# Side-chain changes in a minibinder against adenosylcobinamide-phosphate guanylyltransferase

The target was adenosylcobinamide-phosphate guanylyltransferase from Eubacteriales.

Target sequence: MTVLIIGGAYQGKRKVAENLYADLPRIENLHEIVRKMLKEDKDPLSLADTLCGHVITCDEIGCGIVPIDRADENWRETVGRLCCALAQKADAVVRVIAGVPQFIKGEQP

Starting binder sequence: SLEDQIDVEEVVEKNPDFPKEVDKKESPIVGLPAIWEKDGEVYLVQVVYDVKTKKLEADLIAKVVRN

Here is the predicted structure of the unmutated complex.
């Protein structure tokens, strides 16, 4: 079972993951994993299949008006692309706002 | 460091889709992500074939959180 949990920083994604999906292994802060991989000249999109079977938390970061530089723009775009790929594979996609889960795909367990 | 402790041969053995032979002309750097367990902890790792050294290397990507 694959679950993608998105939302702004400090919105309670970890708590929702713990409350609803305690039995699944979790990979947290995918947006920072992507950042690290890009700095190391690695391909974050290669993770998509291996991330299946996990609850994945990721900050929503694609809403900035102007990126600081080209690397920041590439990071934001890559996070967006990886999250889209995961959403296609996921059984559930949950957006968390102020601790409240909203199910975009799938149903509350 | 923990990254230096990754047993690349174990990771490759547990990943049956990992290529047995690398096409050195067309795949100079191939990153294969995998799950690796050490001392009761689980990690997301990536195995890379370095065509210059002709060796497999492993990098630590993230820790997997488990209850």
């Amino acid at each position: 079972m694959t679950v993608l949990i998105i939302g702004g920083a400090y919105q309670g994604k970890r708590k929702v993951a713990e409350n609803l999906y305690a039995d699944l292994p979790r990979i947290e802060n995918l947006h920072e994993i992507v950042r690290k991989m890009l700095k190391e000249d690695k391909d974050p999109l290669s993770l998509a299949d291996t991330l299946c079977g996990h609850v994945i938390t990721c900050d929503e970061i694609g809403c900035g008006i102007v990126p600081i530089d080209r690397a920041d723009e590439n990071w934001r775009e890559t996070v967006g692309r990886l999250c889209c790929a995961l959403a296609q594979k996921a059984d559930a996609v949950v957006r968390v706002i102020a601790g409240v889960p909203q199910f975009i795909k799938g149903e509350q367990p | 460091s923990l990254e230096d402790q990754i047993d690349v041969e174990e990771v490759v053995e547990k990943n049956p889709d990992f290529p047995k032979e690398v096409d050195k002309k067309e795949s100079p750097i191939v990153g294969l992500p995998a799950i690796w367990e050490k001392d009761g902890e689980v990690y997301l790792v990536q195995v890379v074939y370095d065509v210059k050294t002709k060796k497999l290397e492993a990098d630590l990507i993230a820790k997997v959180v488990r209850n």

All structures and shifts in binding were computed, and none was confirmed by measurement.

## 1. Q46Y+D59E+V65E

In the starting design, the first reference, binder Gln46 hydrogen-bonded to target Ser46, and Asp59 formed a salt bridge with target Lys42. Binder Val65 lay against target Arg26 and Glu28, pairing backbones with the former. With these changes, predicted binding suffered greatly. No reliable pose emerged, and no single change could be blamed.

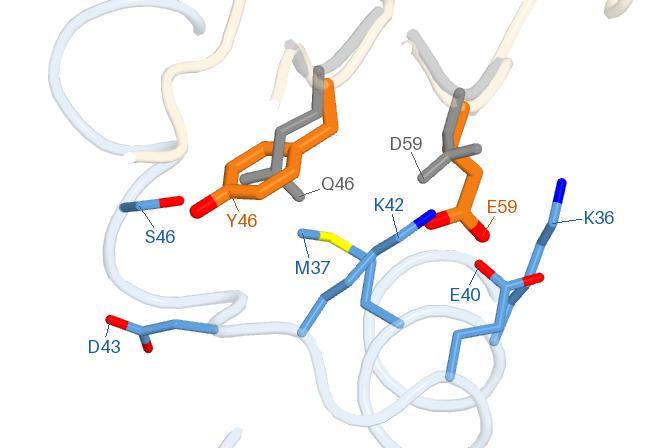
Q46Y+D59E overlaid on the reference pose, with old side chains gray, new ones orange and target Lys36, Met37, Glu40, Lys42, Asp43 and Ser46 blue. Each close-up shows one of several predicted models, with close polar atoms joined by dashes; some don't hold up in repeat predictions, and the text doesn't count them.

## 2. V65A

Binder Val65, the loop residue against target Arg26 and Glu28, was shortened alone. Predicted affinity decreased. The pose was uncertain, but alanine can still make backbone hydrogen bonds, so lost side-chain packing was the likelier cause.

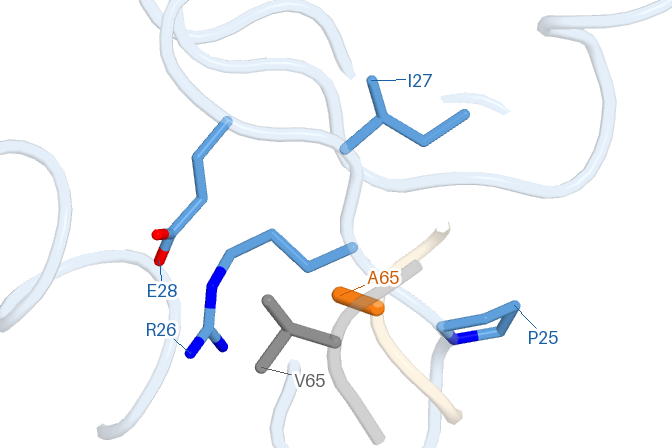
V65A overlaid on the reference pose, beside target Pro25, Arg26, Ile27 and Glu28.

## 3. Q46H+D59Y

Rings replaced binder Gln46 and Asp59, the partners of target Ser46 and Lys42. The prediction classed this variant as strongly affinity-reducing. It could not be placed reliably. Losing the charge opposite the lysine may have contributed, although the histidine's effect was not separated.

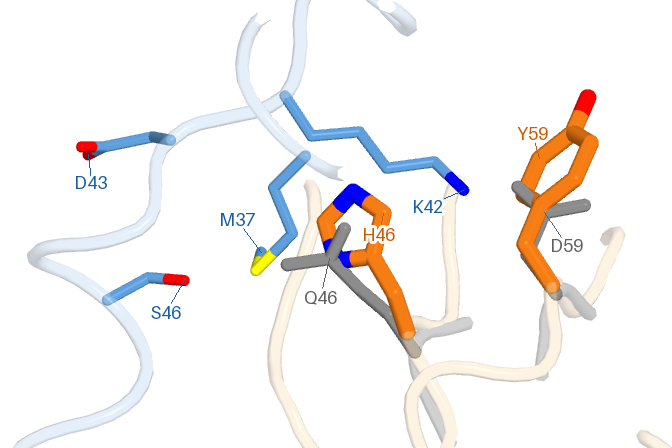
Q46H+D59Y overlaid on the reference pose, beside target Met37, Lys42, Asp43 and Ser46.

## 4. V64F+V65K+N67F

In the binder's tail, Val64 touched target Pro25 and Ile27, Val65 touched target Arg26 and Glu28, and Asn67 hydrogen-bonded to the backbone of target Ala22. This form was predicted to grip less tightly. Its contacts were unresolved, though phenylalanine could not have supplied asparagine's side-chain hydrogen bond.

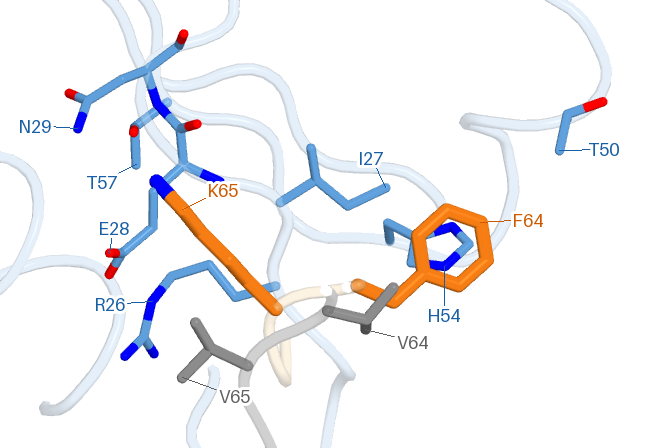
V64F+V65K overlaid on the reference pose, with target residues including Arg26, Ile27 and Glu28.

## 5. L44Y

Binder Leu44, on the second strand, rested against Leu47 and Thr50 of a target helix. The computed binding call was much weaker than the reference. No dependable pose remained, perhaps because a rigid ring with a polar tip fitted this largely nonpolar site poorly.

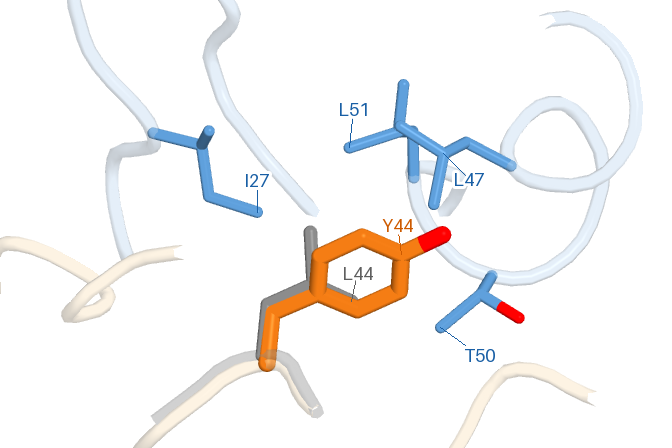
L44Y overlaid on the reference pose, beside target Ile27, Leu47, Thr50 and Leu51.

## 6. A62M+K63Q+V65W

Binder Ala62 touched target Ile33, Lys63 grazed target Arg26, and Val65 met target Arg26 and Glu28. The changes were predicted to weaken binding greatly. The pose was undetermined; crowding at binder position 62 or 65 was one possible reason.

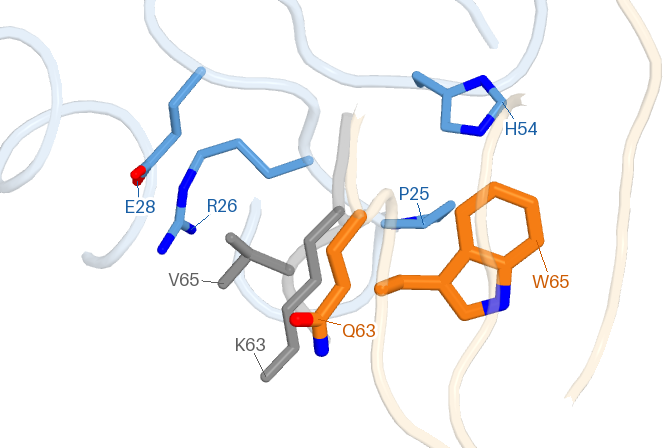
K63Q+V65W overlaid on the reference pose, beside target Pro25, Arg26, Glu28 and His54.

## 7. P33T

Binder Pro33, on the first strand, sat against target Ser46, Leu47 and Thr50, its backbone hydrogen-bonding to the last. With threonine there, predicted binding suffered severely. No convincing pose was found. Proline's ring probably provided both a compact packing surface and backbone restraint.

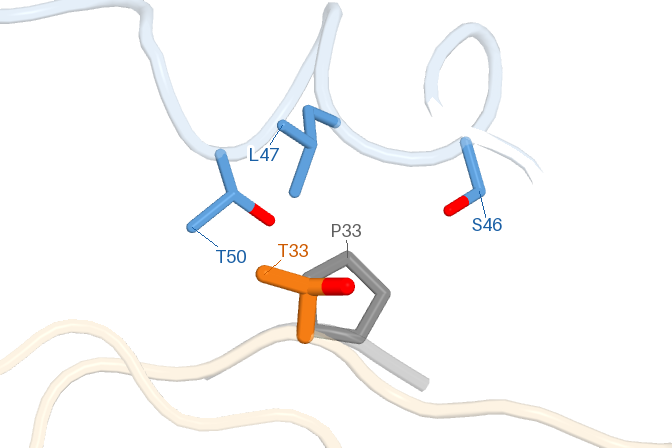
P33T overlaid on the reference pose, beside target Ser46, Leu47 and Thr50.

## 8. D59P+L60R+K63L

On the binder's third strand, Asp59 paired with target Lys42, the Leu60 backbone bonded to target Lys36, and Lys63 brushed target Arg26. Predicted affinity decreased sharply. Without a trustworthy pose, the lost salt bridge, a strand distorted by proline and an arginine near target lysines all remained plausible causes.

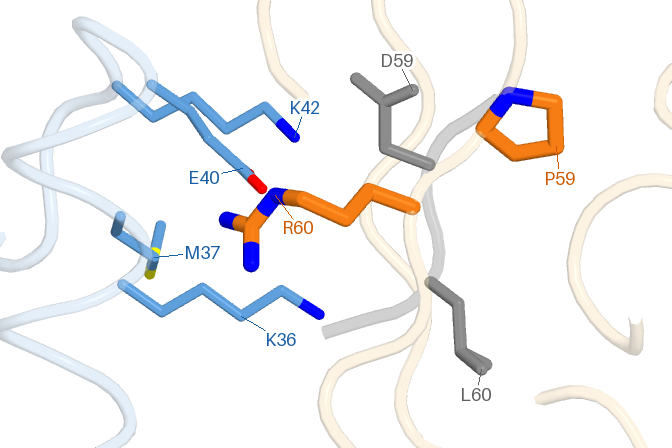
D59P+L60R overlaid on the reference pose, beside target Lys36, Met37, Glu40 and Lys42.

## 9. I61M+A62I+K63D

Binder Ile61 and Ala62 met Met37 and Ile33 of a target helix, while Lys63 scarcely reached target Arg26. The variant was computed to be strongly affinity-reducing, and its placement was uncertain. As in variant 6, enlarging binder Ala62 may have caused crowding, but neither variant isolated that change.

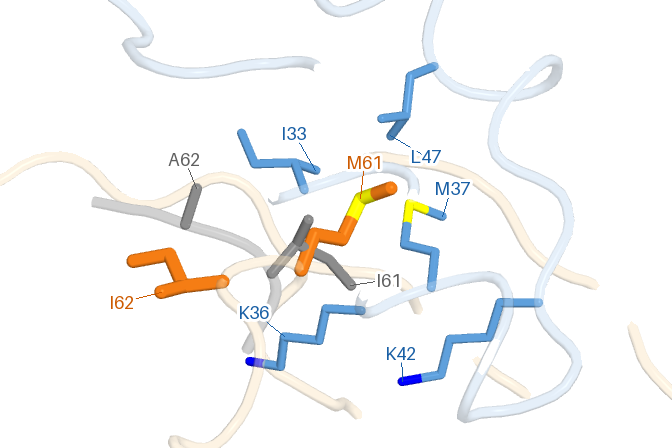
I61M+A62I overlaid on the reference pose, with target residues including Ile33, Lys36 and Met37.

## 10. Q46W

Tryptophan replaced binder Gln46, the second-strand partner of target Ser46. This form was predicted to grip far more tightly and became the reference. Binder Trp46 traded the hydrogen bond for packing against target Met37, Lys42 and Asp43, and the binder's Ile61 backbone gained a hydrogen bond to target Lys36. The broad indole probably covered the methionine and the lysine's hydrocarbon stem better than glutamine could.

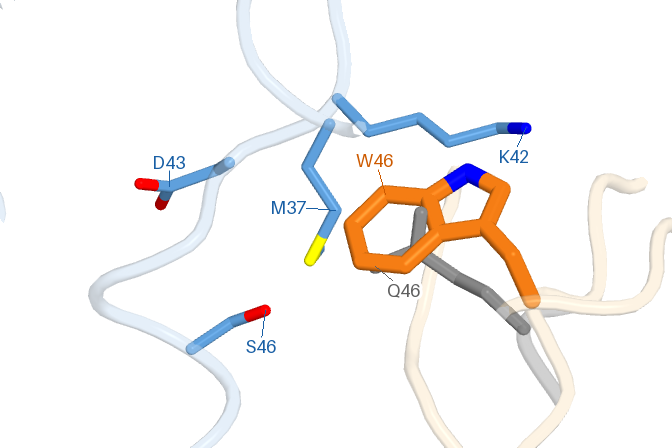
Q46W beside target Met37, Lys42, Asp43 and Ser46.

## 11. I35F+V42R

Binder Ile35 touched target Thr50 and His54, whereas binder Val42 had no lasting contact. The computed binding call was essentially unchanged, and the reference stayed. Binder Phe35 kept the same partners, Arg42 skimmed target Pro25 and His54, and Leu44 reached target Leu51. These added contacts apparently counted for little.

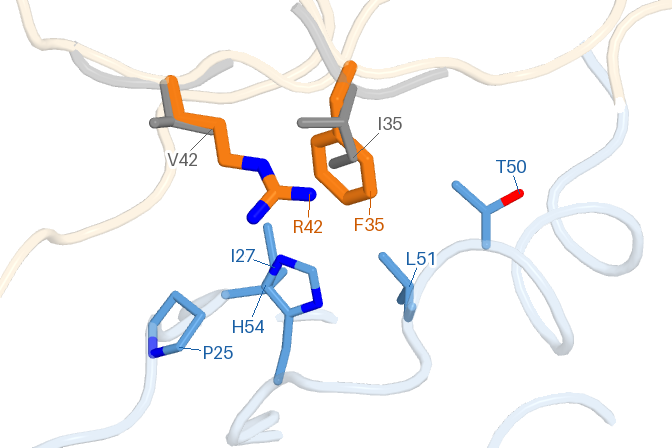
I35F+V42R beside target Pro25, Ile27, Thr50, Leu51 and His54.

## 12. W46N

Asparagine replaced binder Trp46, which covered target Met37, Lys42 and Asp43. This was predicted to weaken binding greatly. Binder Asn46 hardly reached target Lys42, and Ile61 lost its bond to target Lys36. Binder Asp59 stopped packing against target Lys42 and lay near the like-charged target Glu40. Contacts gained by binder Pro33 and Ile61 did not compensate, suggesting that the large ring supported this whole region.

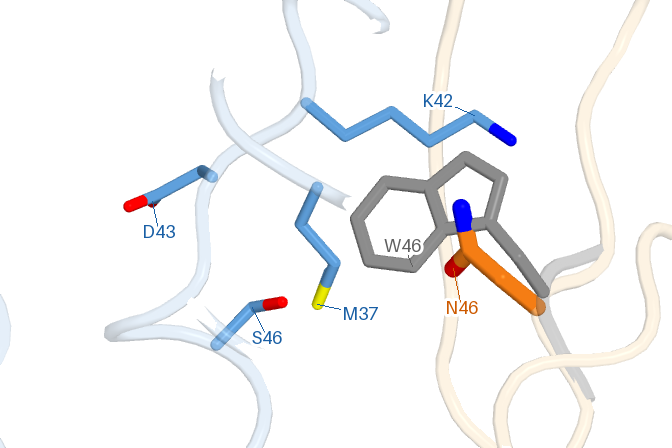
W46N beside target Met37, Lys42, Asp43 and Ser46.

## 13. P33L+I61F+A62F

Three binder residues grew: Pro33, against target Ser46, Leu47 and Thr50; Ile61, against target Met37; and Ala62, against target Ile33. Predicted binding suffered heavily, leaving no credible pose. The added bulk may have held the binder's strands away from the target helices.

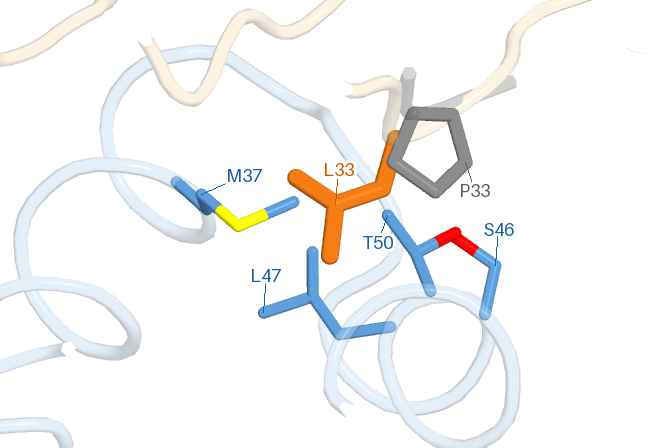
P33L overlaid on the reference pose, beside target Met37, Ser46, Leu47 and Thr50.

## 14. I35F

Binder Ile35, next to target Thr50 and His54, was changed alone. Predicted affinity was roughly maintained, and the change was not kept. The ring met the same partners, while binder Val64 lost touch with target Ile27. The site seemed to accept either hydrophobic side chain.

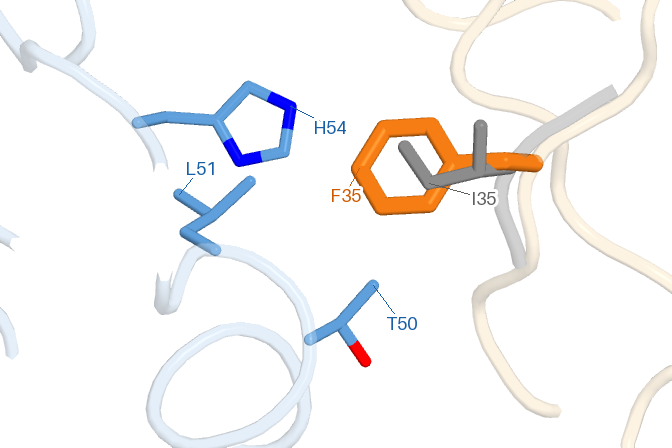
I35F beside target Thr50, Leu51 and His54.

## 15. E21K+I35F+V65M

Binder Glu21, in a helix, had no persistent target contact; Ile35 met target Thr50 and His54, and Val65 met target Arg26 and Glu28. The prediction classed the variant as affinity-enhancing, and it became the reference.

Binder Phe35 and Met65 preserved their predecessors' contacts, and Lys21 stayed off the interface. Binder Leu44 gained target Leu51, and Asn67 moved its hydrogen bond from the backbone of target Ala22 to that of Glu18. Since I35F alone had been neutral, methionine's flexible reach, the charge reversal or the combination could have been responsible.

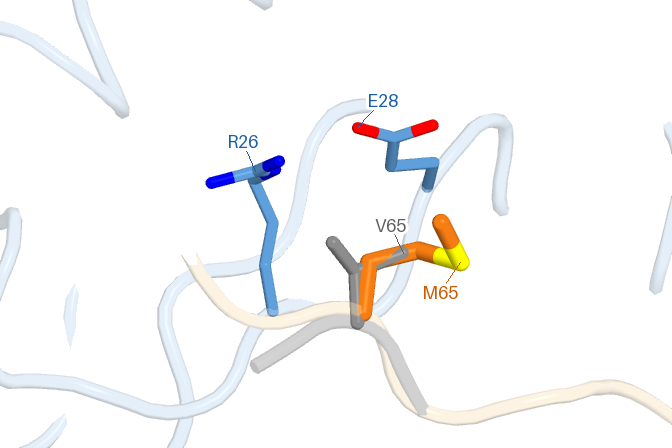
V65M beside target Arg26 and Glu28.

## 16. F35L+L44F+N67E

Binder Phe35 touched target Thr50 and His54, Leu44 touched target Leu47 and Leu51, and Asn67 hydrogen-bonded to target Glu18 and Arg26. This form was predicted to grip far less tightly and had no reliable pose. A poorly fitting ring at binder position 44 would agree with variant 5, though the other changes may have contributed.

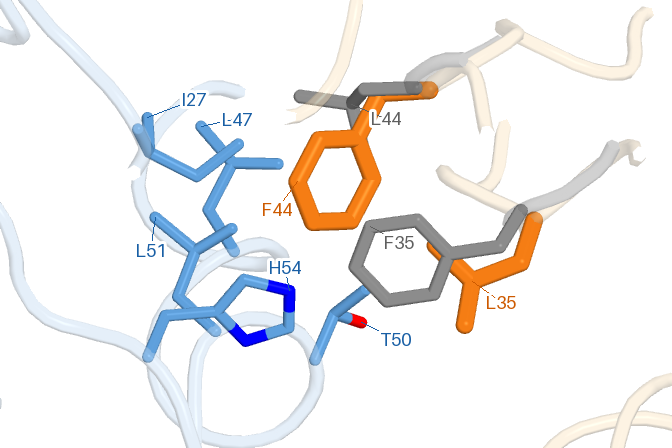
F35L+L44F overlaid on the reference pose, beside target Ile27, Leu47, Thr50, Leu51 and His54.

## 17. W46Y+V64L+M65A

Binder Trp46 covered target Met37, Lys42 and Asp43, Val64 touched target Pro25, and Met65 engaged target Arg26 and Glu28. The computed binding call was much weaker. Binder Tyr46 missed target Asp43, Leu64 shifted to target Ile27, and Ala65 kept only target Glu28. Hydrogen bonds to target Lys36 and Glu18 were also lost. Smaller side chains at binder positions 46 and 65 probably cost packing, consistent with variants 12 and 2.

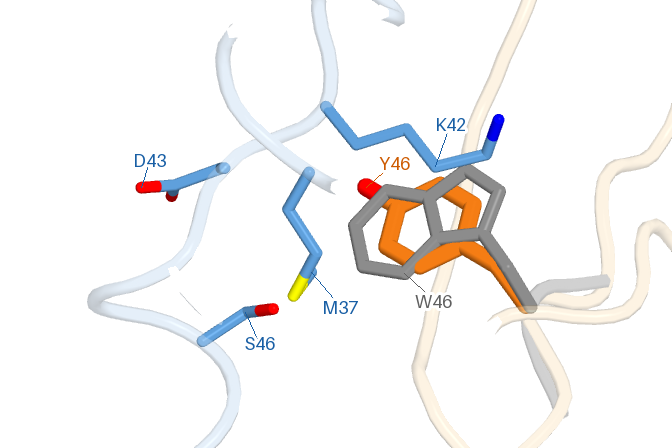
W46Y beside target Met37, Lys42, Asp43 and Ser46.

## 18. V42R+V51K

Neither binder Val42, on the second strand, nor binder Val51, in a loop, contacted the target steadily. The changes were predicted to strengthen binding, and both entered the reference. Binder Arg42 only brushed target His54, and Lys51 made no lasting contact, so the contacts did not explain the gain. Added positive charge or a more polar surface may have helped, although V42R had brought no evident benefit in variant 11.

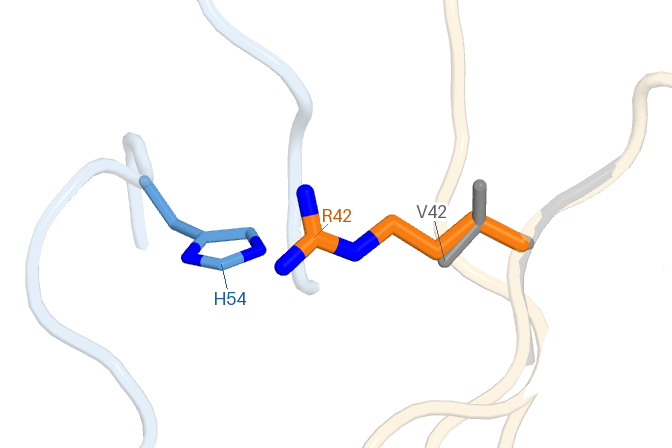
V42R beside target His54.

## 19. R42H+W46Q+I61Q

Binder Arg42 grazed target His54, Trp46 covered target Met37, Lys42 and Asp43, and Ile61 engaged target Lys36 and Met37. Predicted binding suffered greatly. Binder His42 had no steady partner, Gln46 missed target Asp43, and Gln61 exchanged the former contacts for a hydrogen bond to target Glu40, which binder Asp59 also approached. That bond probably could not offset lost hydrophobic packing and charge repulsion.

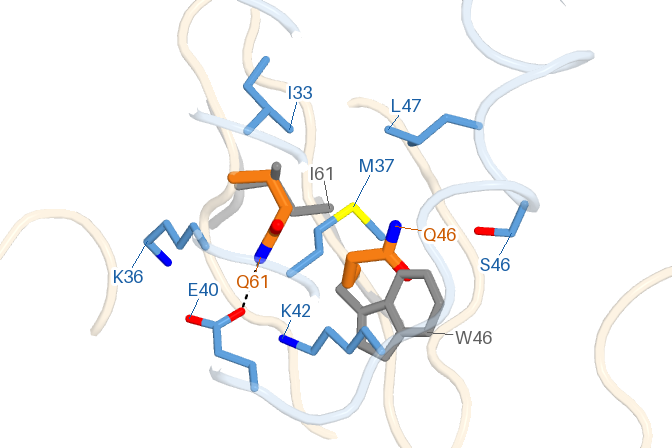
W46Q+I61Q with target residues including Lys36, Met37, Glu40 and Lys42.

## What the predictions favored

Variant 18 was the best design, carrying E21K+I35F+V42R+Q46W+V51K+V65M, and was predicted to bind far better than the start.

Final binder sequence: SLEDQIDVEEVVEKNPDFPKKVDKKESPIVGLPAFWEKDGERYLVWVVYDKKTKKLEADLIAKVMRN

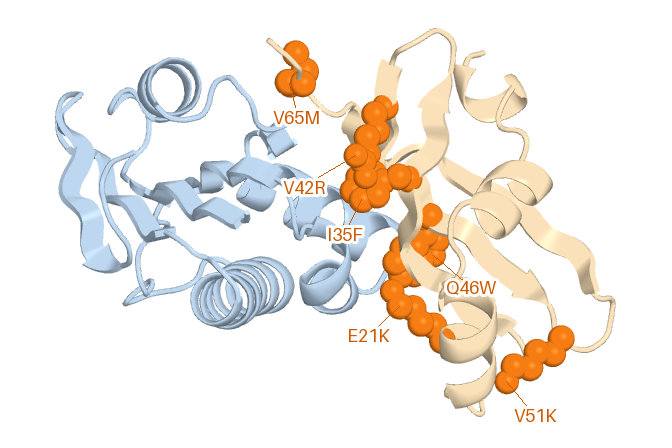
The final complex, with the target pale blue, the binder pale orange and side chains differing from the start as orange spheres.

The predictions most clearly favored tryptophan at binder position 46, spread over target Met37, Lys42 and Asp43. Against the target helix bearing Leu47 and Thr50, they favored binder Pro33 and Leu44, with isoleucine or phenylalanine at 35. The best design retained Asp59 opposite target Lys42, backbone bonds from Leu60 and Ile61 to target Lys36, and nonpolar Ile61 and Ala62 against target Met37 and Ile33, although these binder positions were never varied singly. Its tail placed Val64 on target Pro25 and Ile27, Met65 along target Arg26 and Glu28, and Asn67 within hydrogen-bonding reach of target Ala22 and Arg26. Basic residues at binder positions 21, 42 and 51 accompanied gains without earning individual credit.

The predictions disfavored a small polar residue at binder position 46, threonine at 33, tyrosine at 44 and alanine at 65. Less certainly, they argued against enlarging binder Ala62 or removing the charge of binder Asp59.